# Tuning a minibinder against ribosomal protein L11 methyltransferase

The target was the 50S ribosomal protein L11 methyltransferase of a Chloroflexota bacterium, possibly a single domain of it: MKIDLYIARGDAIAEDALTVIAEGASSAGLDDAAIETIEVASDDEARALRCLGSPTIRVEGLDIEYGEREPPETTSGDRYYSTPEGWRRLPTAGMVAFAIRETRARLGGGS

The starting design was a 72-residue helical minibinder: SRVEREVEPMLEKVREEIARNDDVEELNYVLPVNFNKMVKIIEKNLPPEEAEKLIEKLIPIFPDLTKMVEAK

In silico complex, binder last:
Amino acid sequence: MKIDLYIARGDAIAEDALTVIAEGASSAGLDDAAIETIEVASDDEARALRCLGSPTIRVEGLDIEYGEREPPETTSGDRYYSTPEGWRRLPTAGMVAFAIRETRARLGGGS
Amino acid sequence: SRVEREVEPMLEKVREEIARNDDVEELNYVLPVNFNKMVKIIEKNLPPEEAEKLIEKLIPIFPDLTKMVEAK
Repeated sequence: MKIDLYIARGDAIAEDALTVIAEGASSAGLDDAAIETIEVASDDEARALRCLGSPTIRVEGLDIEYGEREPPETTSGDRYYSTPEGWRRLPTAGMVAFAIRETRARLGGGS
Repeated sequence: SRVEREVEPMLEKVREEIARNDDVEELNYVLPVNFNKMVKIIEKNLPPEEAEKLIEKLIPIFPDLTKMVEAK
């Protein structure tokens, strides 16, 4: 199962984002998650990559917050997530774990 | 300020959407979309320190489904 992390060049949040992804993956029973970090250096790159701000996290190509219903606007700027504790620069590990579980069900149930 | 005048109408549109829309799945889309649109405008038009302060002011006044229901 592939997890993509889109992070703006120089964004200090990058290490914390990797930690949250690892925690969510472990919680969902995915100990060997393949995490690819993709640097976004400009708004033009964000548009080409469909980056929804830094950090953007996709599990098997689907954004963990929006799923298949992504907004059209892109940015290399900061992204905030709607979490139970308020608006934060990072999702919770639980949000990551939920996205992984949903993806597993979709792929396993689809065959 | 110029940035505040641009953001205020967007915030009011979100409040109106919440007031007339009881579809939780739609609101789960609308809220982060609009919050991040406002963040983009703020960060593109202000120095980093000023942008951070304005976003910190935006967070507590941005519509919260629980607050909107209780406030009626």

The site lay mostly on target loops, where the aromatic Tyr66, Tyr80 and Trp87 sat among the charged Glu65, Arg69, Glu73 and Asp78. The starting binder met this surface with helix 2, supported by helix 3. Every structure and binding outcome described here was computed rather than measured. Each design was made from, and compared with, the best one so far, called the parent sequence.

## Helix 1 and the face of helix 2

The first design changed Glu17 to Thr in helix 1, and its binding was expected to be weaker than the parent's. Neither residue had a steady contact with the target, so the contacts did not explain the result.

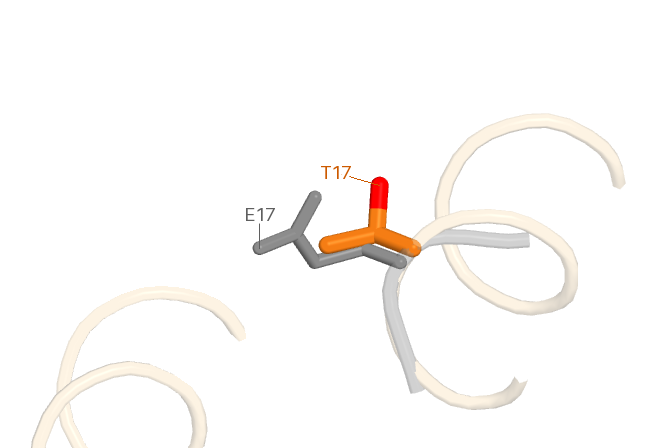
Glu17 to Thr, with the old side chain gray and the new one orange; target residues, blue in close-ups, were too distant to draw. Each close-up shows one of several predicted models, with close polar atoms joined by dashes; only those that persist from model to model count as bonds in the text.

The next design combined Glu26 to Arg, Tyr29 to Val, Pro32 to Thr and Glu43 to Thr, all in helix 2, and was predicted to bind far less readily. Arg26 gave up the salt bridge to target Arg69, Val29 no longer reached target Pro71, Thr32 lost target Glu65, and Thr43 let go of target Asp78. Binder Leu31 also came off target Trp87. The helix seemed to loosen along its length, but no single substitution could be blamed.

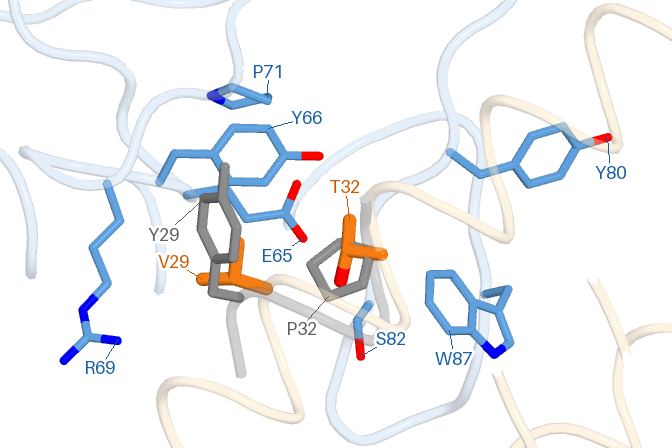
Pro32 to Thr and Tyr29 to Val, with target Glu65, Tyr66, Arg69, Pro71 and Trp87.

After Pro9 to Ala in helix 1, together with Pro32 to Ile, Phe35 to Met and Glu43 to Gln in helix 2, the modelled interface was more stable. Ile32 kept the proline's contacts with target Glu65, Tyr66 and Trp87 and added Ser82. Met35 stayed on target Trp87 but left Tyr80, while position 9 remained out of contact.

Binder Glu43 had held a negative charge beside target Asp78. Neutral Gln43 kept the hydrogen bond to that residue's backbone and could also donate one to its side chain. Replacing prolines may have steadied the helices too, although these effects could not be separated. This design became the parent sequence.

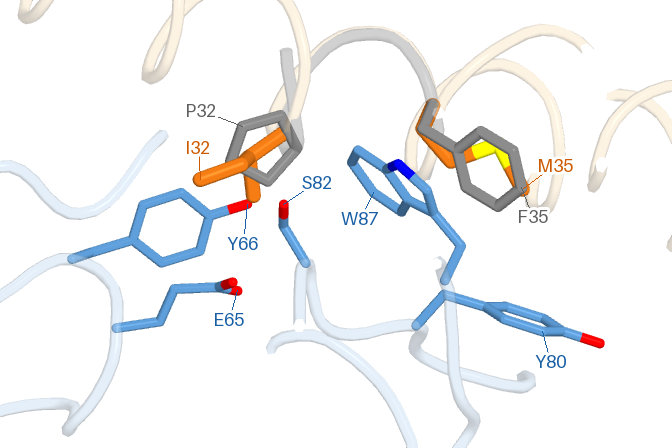
Pro32 to Ile and Phe35 to Met, with target Glu65, Tyr66, Tyr80, Ser82 and Trp87.

Once Met35 to His was made, the predicted interaction was undermined. Histidine touched target Tyr80 as well as Trp87, but binder Ile59 lost its contact with Tyr80. A polar ring probably suited this aromatic patch less well than flexible, nonpolar methionine.

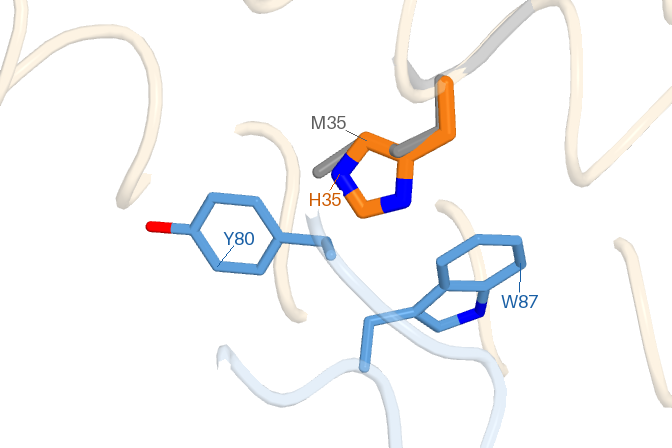
Met35 to His, with target Tyr80 and Trp87.

## Around target Arg69 and Asp78

Tyr29 to Glu weakened the computed binding. Tyrosine had rested against target Tyr66 and Arg69 and hydrogen-bonded to the Arg69 backbone. Glutamate formed a salt bridge with Arg69, but lost Tyr66 and the backbone bond, and binder Glu26 lost its own bridge to Arg69. The new charge pair seemed merely to replace an existing one, at the cost of packing.

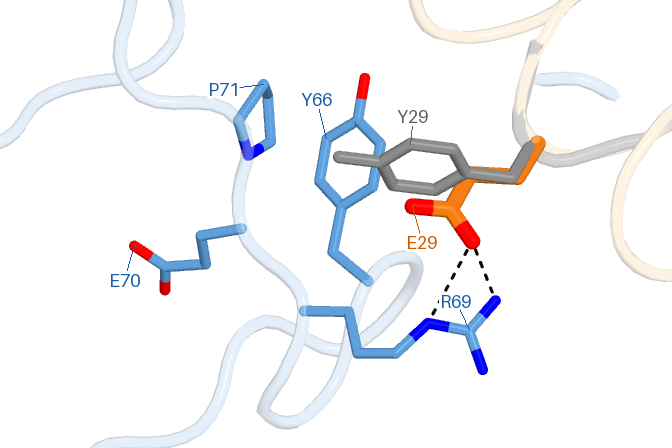
Tyr29 to Glu, with target Tyr66, Arg69, Glu70 and Pro71.

For Gln43 to His, predicted affinity was compromised. Glutamine had lain against target Asp78 and hydrogen-bonded to it, whereas histidine only grazed it. Binder Val39 also lost Asp78, and binder Lys40 lost its salt bridge to target Glu73. The rigid ring may have been unable to follow the loop as a flexible chain could.

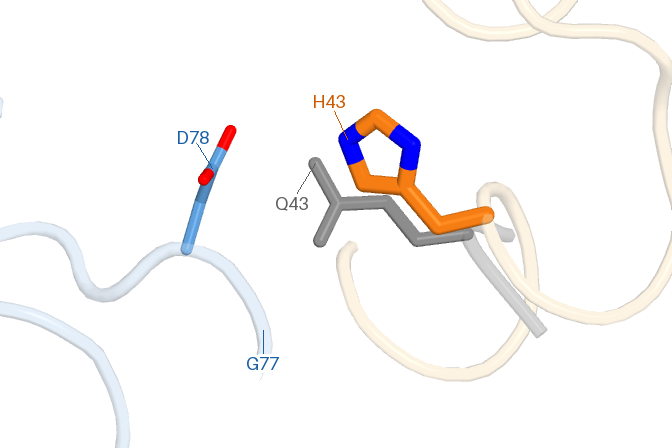
Gln43 to His, with target Gly77 and Asp78.

A design joining Asn21 to Ser, Tyr29 to Leu, Ile32 to Pro and Gln43 to Glu was expected to bind more weakly than the parent. Position 21, in a binder loop, made no lasting contact either way, and Leu29 lacked the hydrogen bond to target Arg69. The two reversions gave up target Ser82 and returned a negative charge beside target Asp78. They were plausible causes, though neither was tested alone.

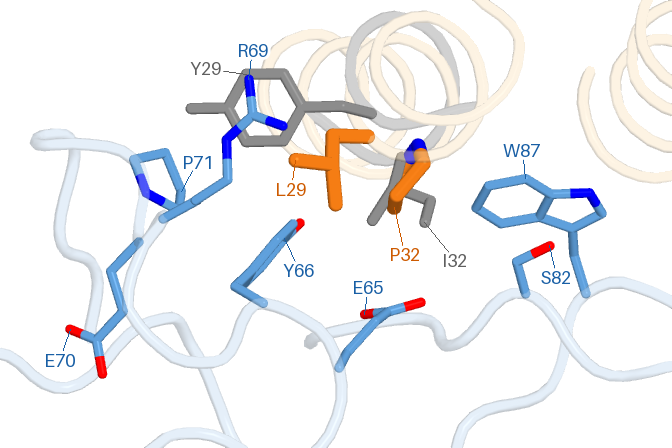
Ile32 to Pro and Tyr29 to Leu, with target Glu65, Tyr66, Arg69, Ser82 and Trp87.

## The binder's N-terminus and the aromatic contacts

With Arg2 to Pro, the binder was predicted to engage the target more readily. Neither residue contacted the target steadily. Elsewhere, binder Val39 gained target Trp87 and binder Phe62 gained target Ser82, while binder Tyr29 lost its bond to the target Arg69 backbone. Proline often fits well at the start of a helix, so an indirect effect through helix 1 was possible, but the contacts gave no clear explanation. The substitution was carried forward.

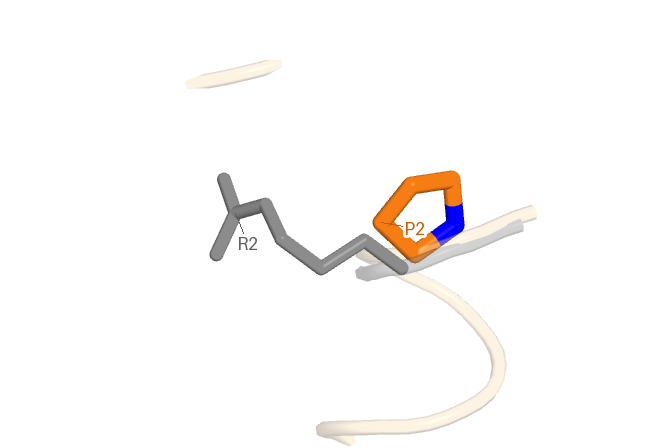
Arg2 to Pro, with no target residue near enough to draw.

After Met35 to Leu and Lys44 to Tyr in helix 2, plus Leu58 to Val and Phe62 to Ile in helix 3, the modelled interface was less stable. Tyr44 could not keep the lysine's salt bridge to target Asp43. Val58 lost a marginal contact with target Trp87, and Ile62 held Trp87 but lost target Ser82. Leu35 added target Tyr80, yet the lost charge pair and smaller helix 3 side chains may together have outweighed that gain.

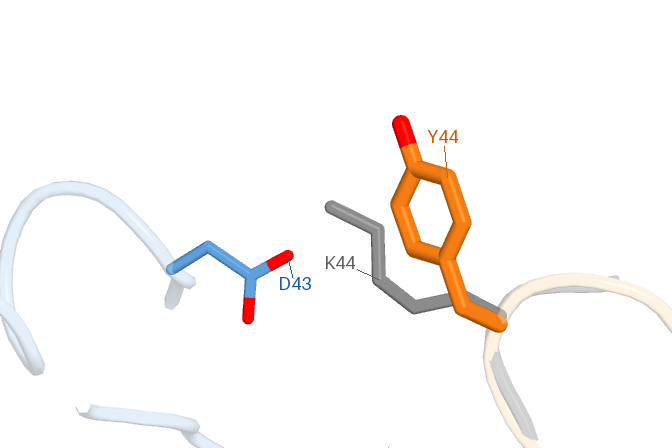
Lys44 to Tyr, with target Asp43.

Once Tyr29 to Met was introduced, the computed interaction weakened. Methionine kept target Tyr66 but left Arg69, and the salt bridge from binder Glu26 to Arg69 disappeared, as it had with glutamate at position 29. This suggested that the side chain here helped hold the target arginine in place for Glu26.

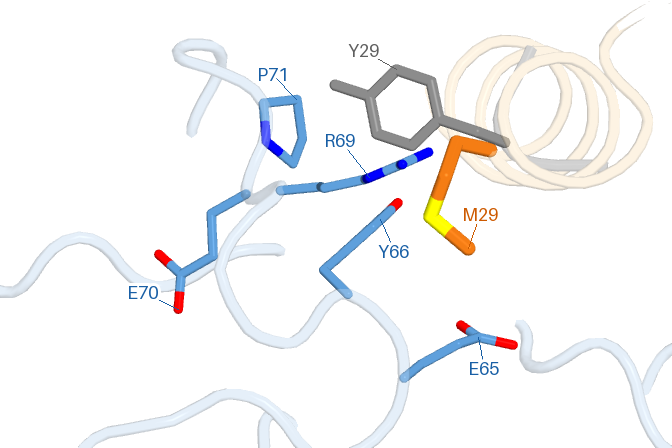
Tyr29 to Met, with target Glu65, Tyr66, Arg69, Glu70 and Pro71.

Pro63 to Gly, in helix 3, strengthened predicted binding. Proline had made no steady contact, and glycine only brushed target Trp87. However, binder Leu31 and Ile32 now settled against that tryptophan, and binder Tyr29 recovered its bond to the target Arg69 backbone, although the contacts gained with Pro2 were lost. Removing a rigid ring may have let the helices fit better around Trp87. Gly63 joined the parent sequence.

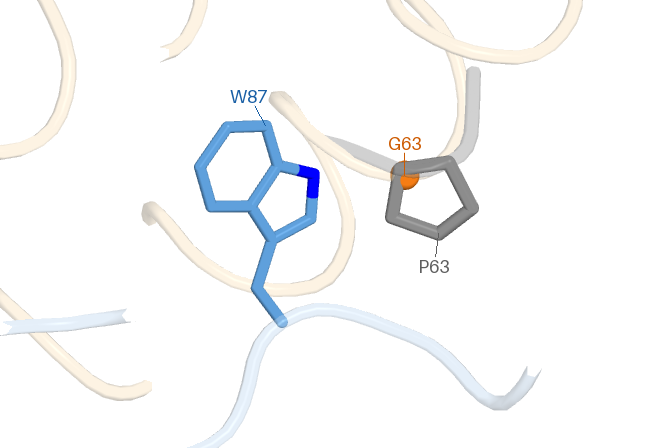
Pro63 to Gly, with target Trp87.

## Along the target loop from Tyr66 to Asp78

For Tyr29 to Leu alone, predicted affinity was essentially unaltered, and the parent was kept. Leucine lost the hydrogen bond to the target Arg69 backbone but still lay against both Tyr66 and Arg69, and binder Glu26 kept its salt bridge. That combination, which neither glutamate nor methionine had preserved, appeared to matter more than the hydrogen bond.

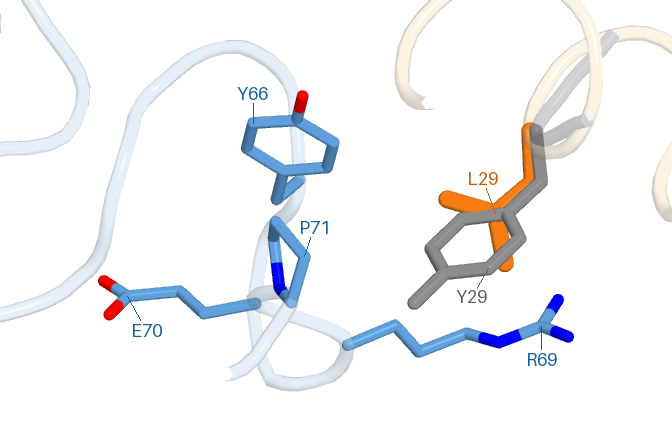
Tyr29 to Leu, with target Tyr66, Arg69, Glu70 and Pro71.

For the Gln43 to Met variant, binding was expected to be on par with the parent's. Methionine gave up the hydrogen bonds to target Asp78 but fitted against it and Gly77. Taken with the histidine result, this suggested that a long, flexible, uncharged side chain was enough here. The parent retained Gln43.

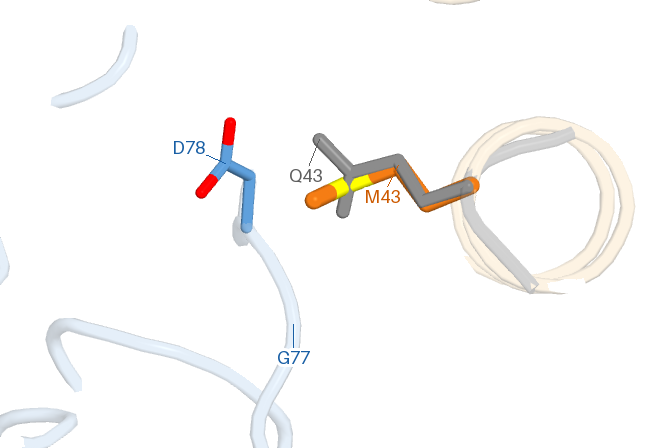
Gln43 to Met, with target Gly77 and Asp78.

With Lys40 to Ser, in helix 2, the design was predicted to bind about as before. Lysine had formed a salt bridge with target Glu73, bonded to the Thr74 backbone and leaned on Thr75, whereas serine scarcely reached Thr75. Binder Lys37 took over the bridge to Glu73, which may have offset the loss. The substitution was not adopted.

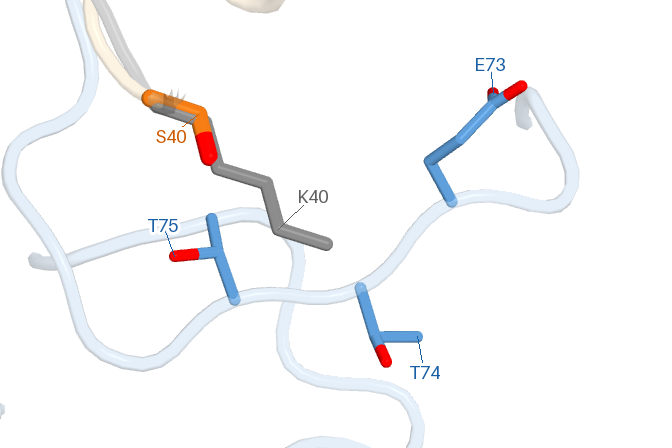
Lys40 to Ser, with target Glu73, Thr74 and Thr75.

The modelled interface after Val33 to Ala, also in helix 2, was about as stable as before. Alanine only skimmed target Tyr66 and Pro71, where valine had made close contact, and binder Lys37 again replaced Lys40 as the partner of target Glu73. The valine's packing apparently contributed little, though it stayed in the parent.

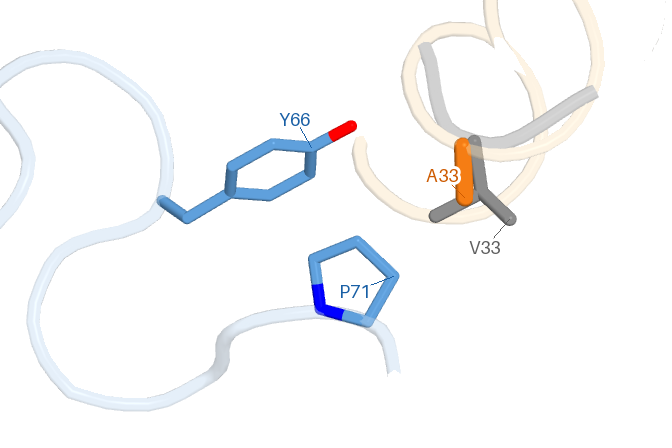
Val33 to Ala, with target Tyr66 and Pro71.

Once Lys37 to Thr was made, the predicted interaction was roughly preserved. This helix 2 lysine had made only glancing contact with target Glu73, and threonine made none that lasted. With binder Lys40 supplying the salt bridge, Lys37 was probably spare. The parent sequence remained unchanged.

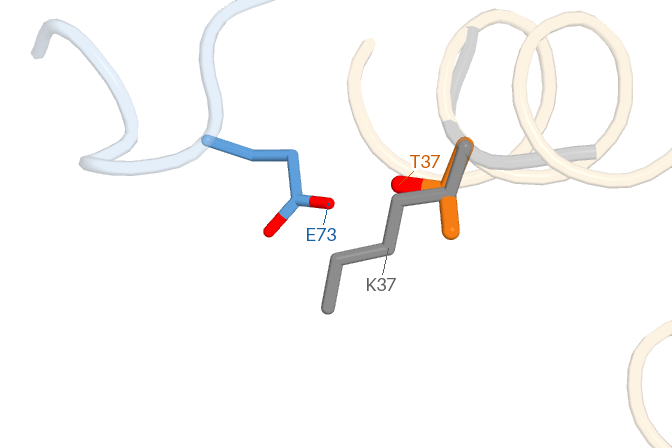
Lys37 to Thr, with target Glu73.

## The whole interface

The best design carried Arg2 to Pro, Pro9 to Ala, Pro32 to Ile, Phe35 to Met, Glu43 to Gln and Pro63 to Gly. It was predicted to bind far better than the starting design, with a confidently modelled interface.

Its sequence was: SPVEREVEAMLEKVREEIARNDDVEELNYVLIVNMNKMVKIIQKNLPPEEAEKLIEKLIPIFGDLTKMVEAK

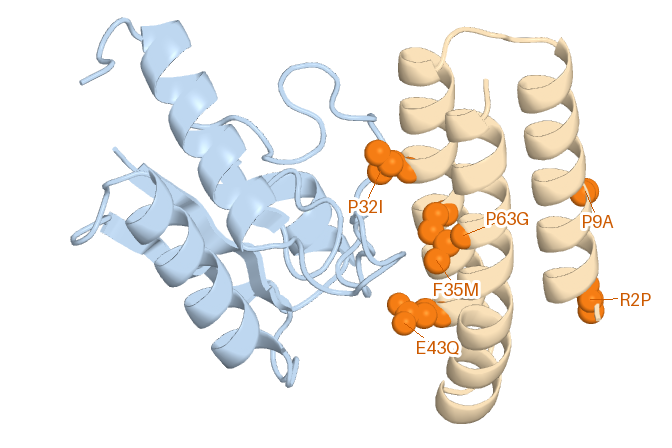
The whole final complex, with the target pale blue, the binder pale orange and the side chains that differ from the start as orange spheres.

The predictions favored a nonpolar surface over target Tyr80 and Trp87, built from binder Leu31, Ile32, Met35, Val39, Ile55, Ile59 and Phe62, with hydrogen bonds from binder Asn36 and Thr66. They preferred glycine to proline at binder position 63 and, less explicably, proline to arginine at position 2. Position 29 did best with tyrosine or leucine spanning target Tyr66 and Arg69, and position 43 with glutamine or methionine against target Asp78.

The favored designs also paired charges: binder Glu26 with target Arg69, binder Lys44 with target Asp43, and a binder lysine at 40 or 37 with target Glu73. Binder positions 33, 37 and 40 each tolerated a smaller side chain. The predictions argued against histidine at 35 or 43, glutamate or methionine at 29, and threonine at 17. On the weaker evidence of combined substitutions, they also discouraged proline at 32, a negative charge at 43 and giving up the salt bridges at 26 and 44.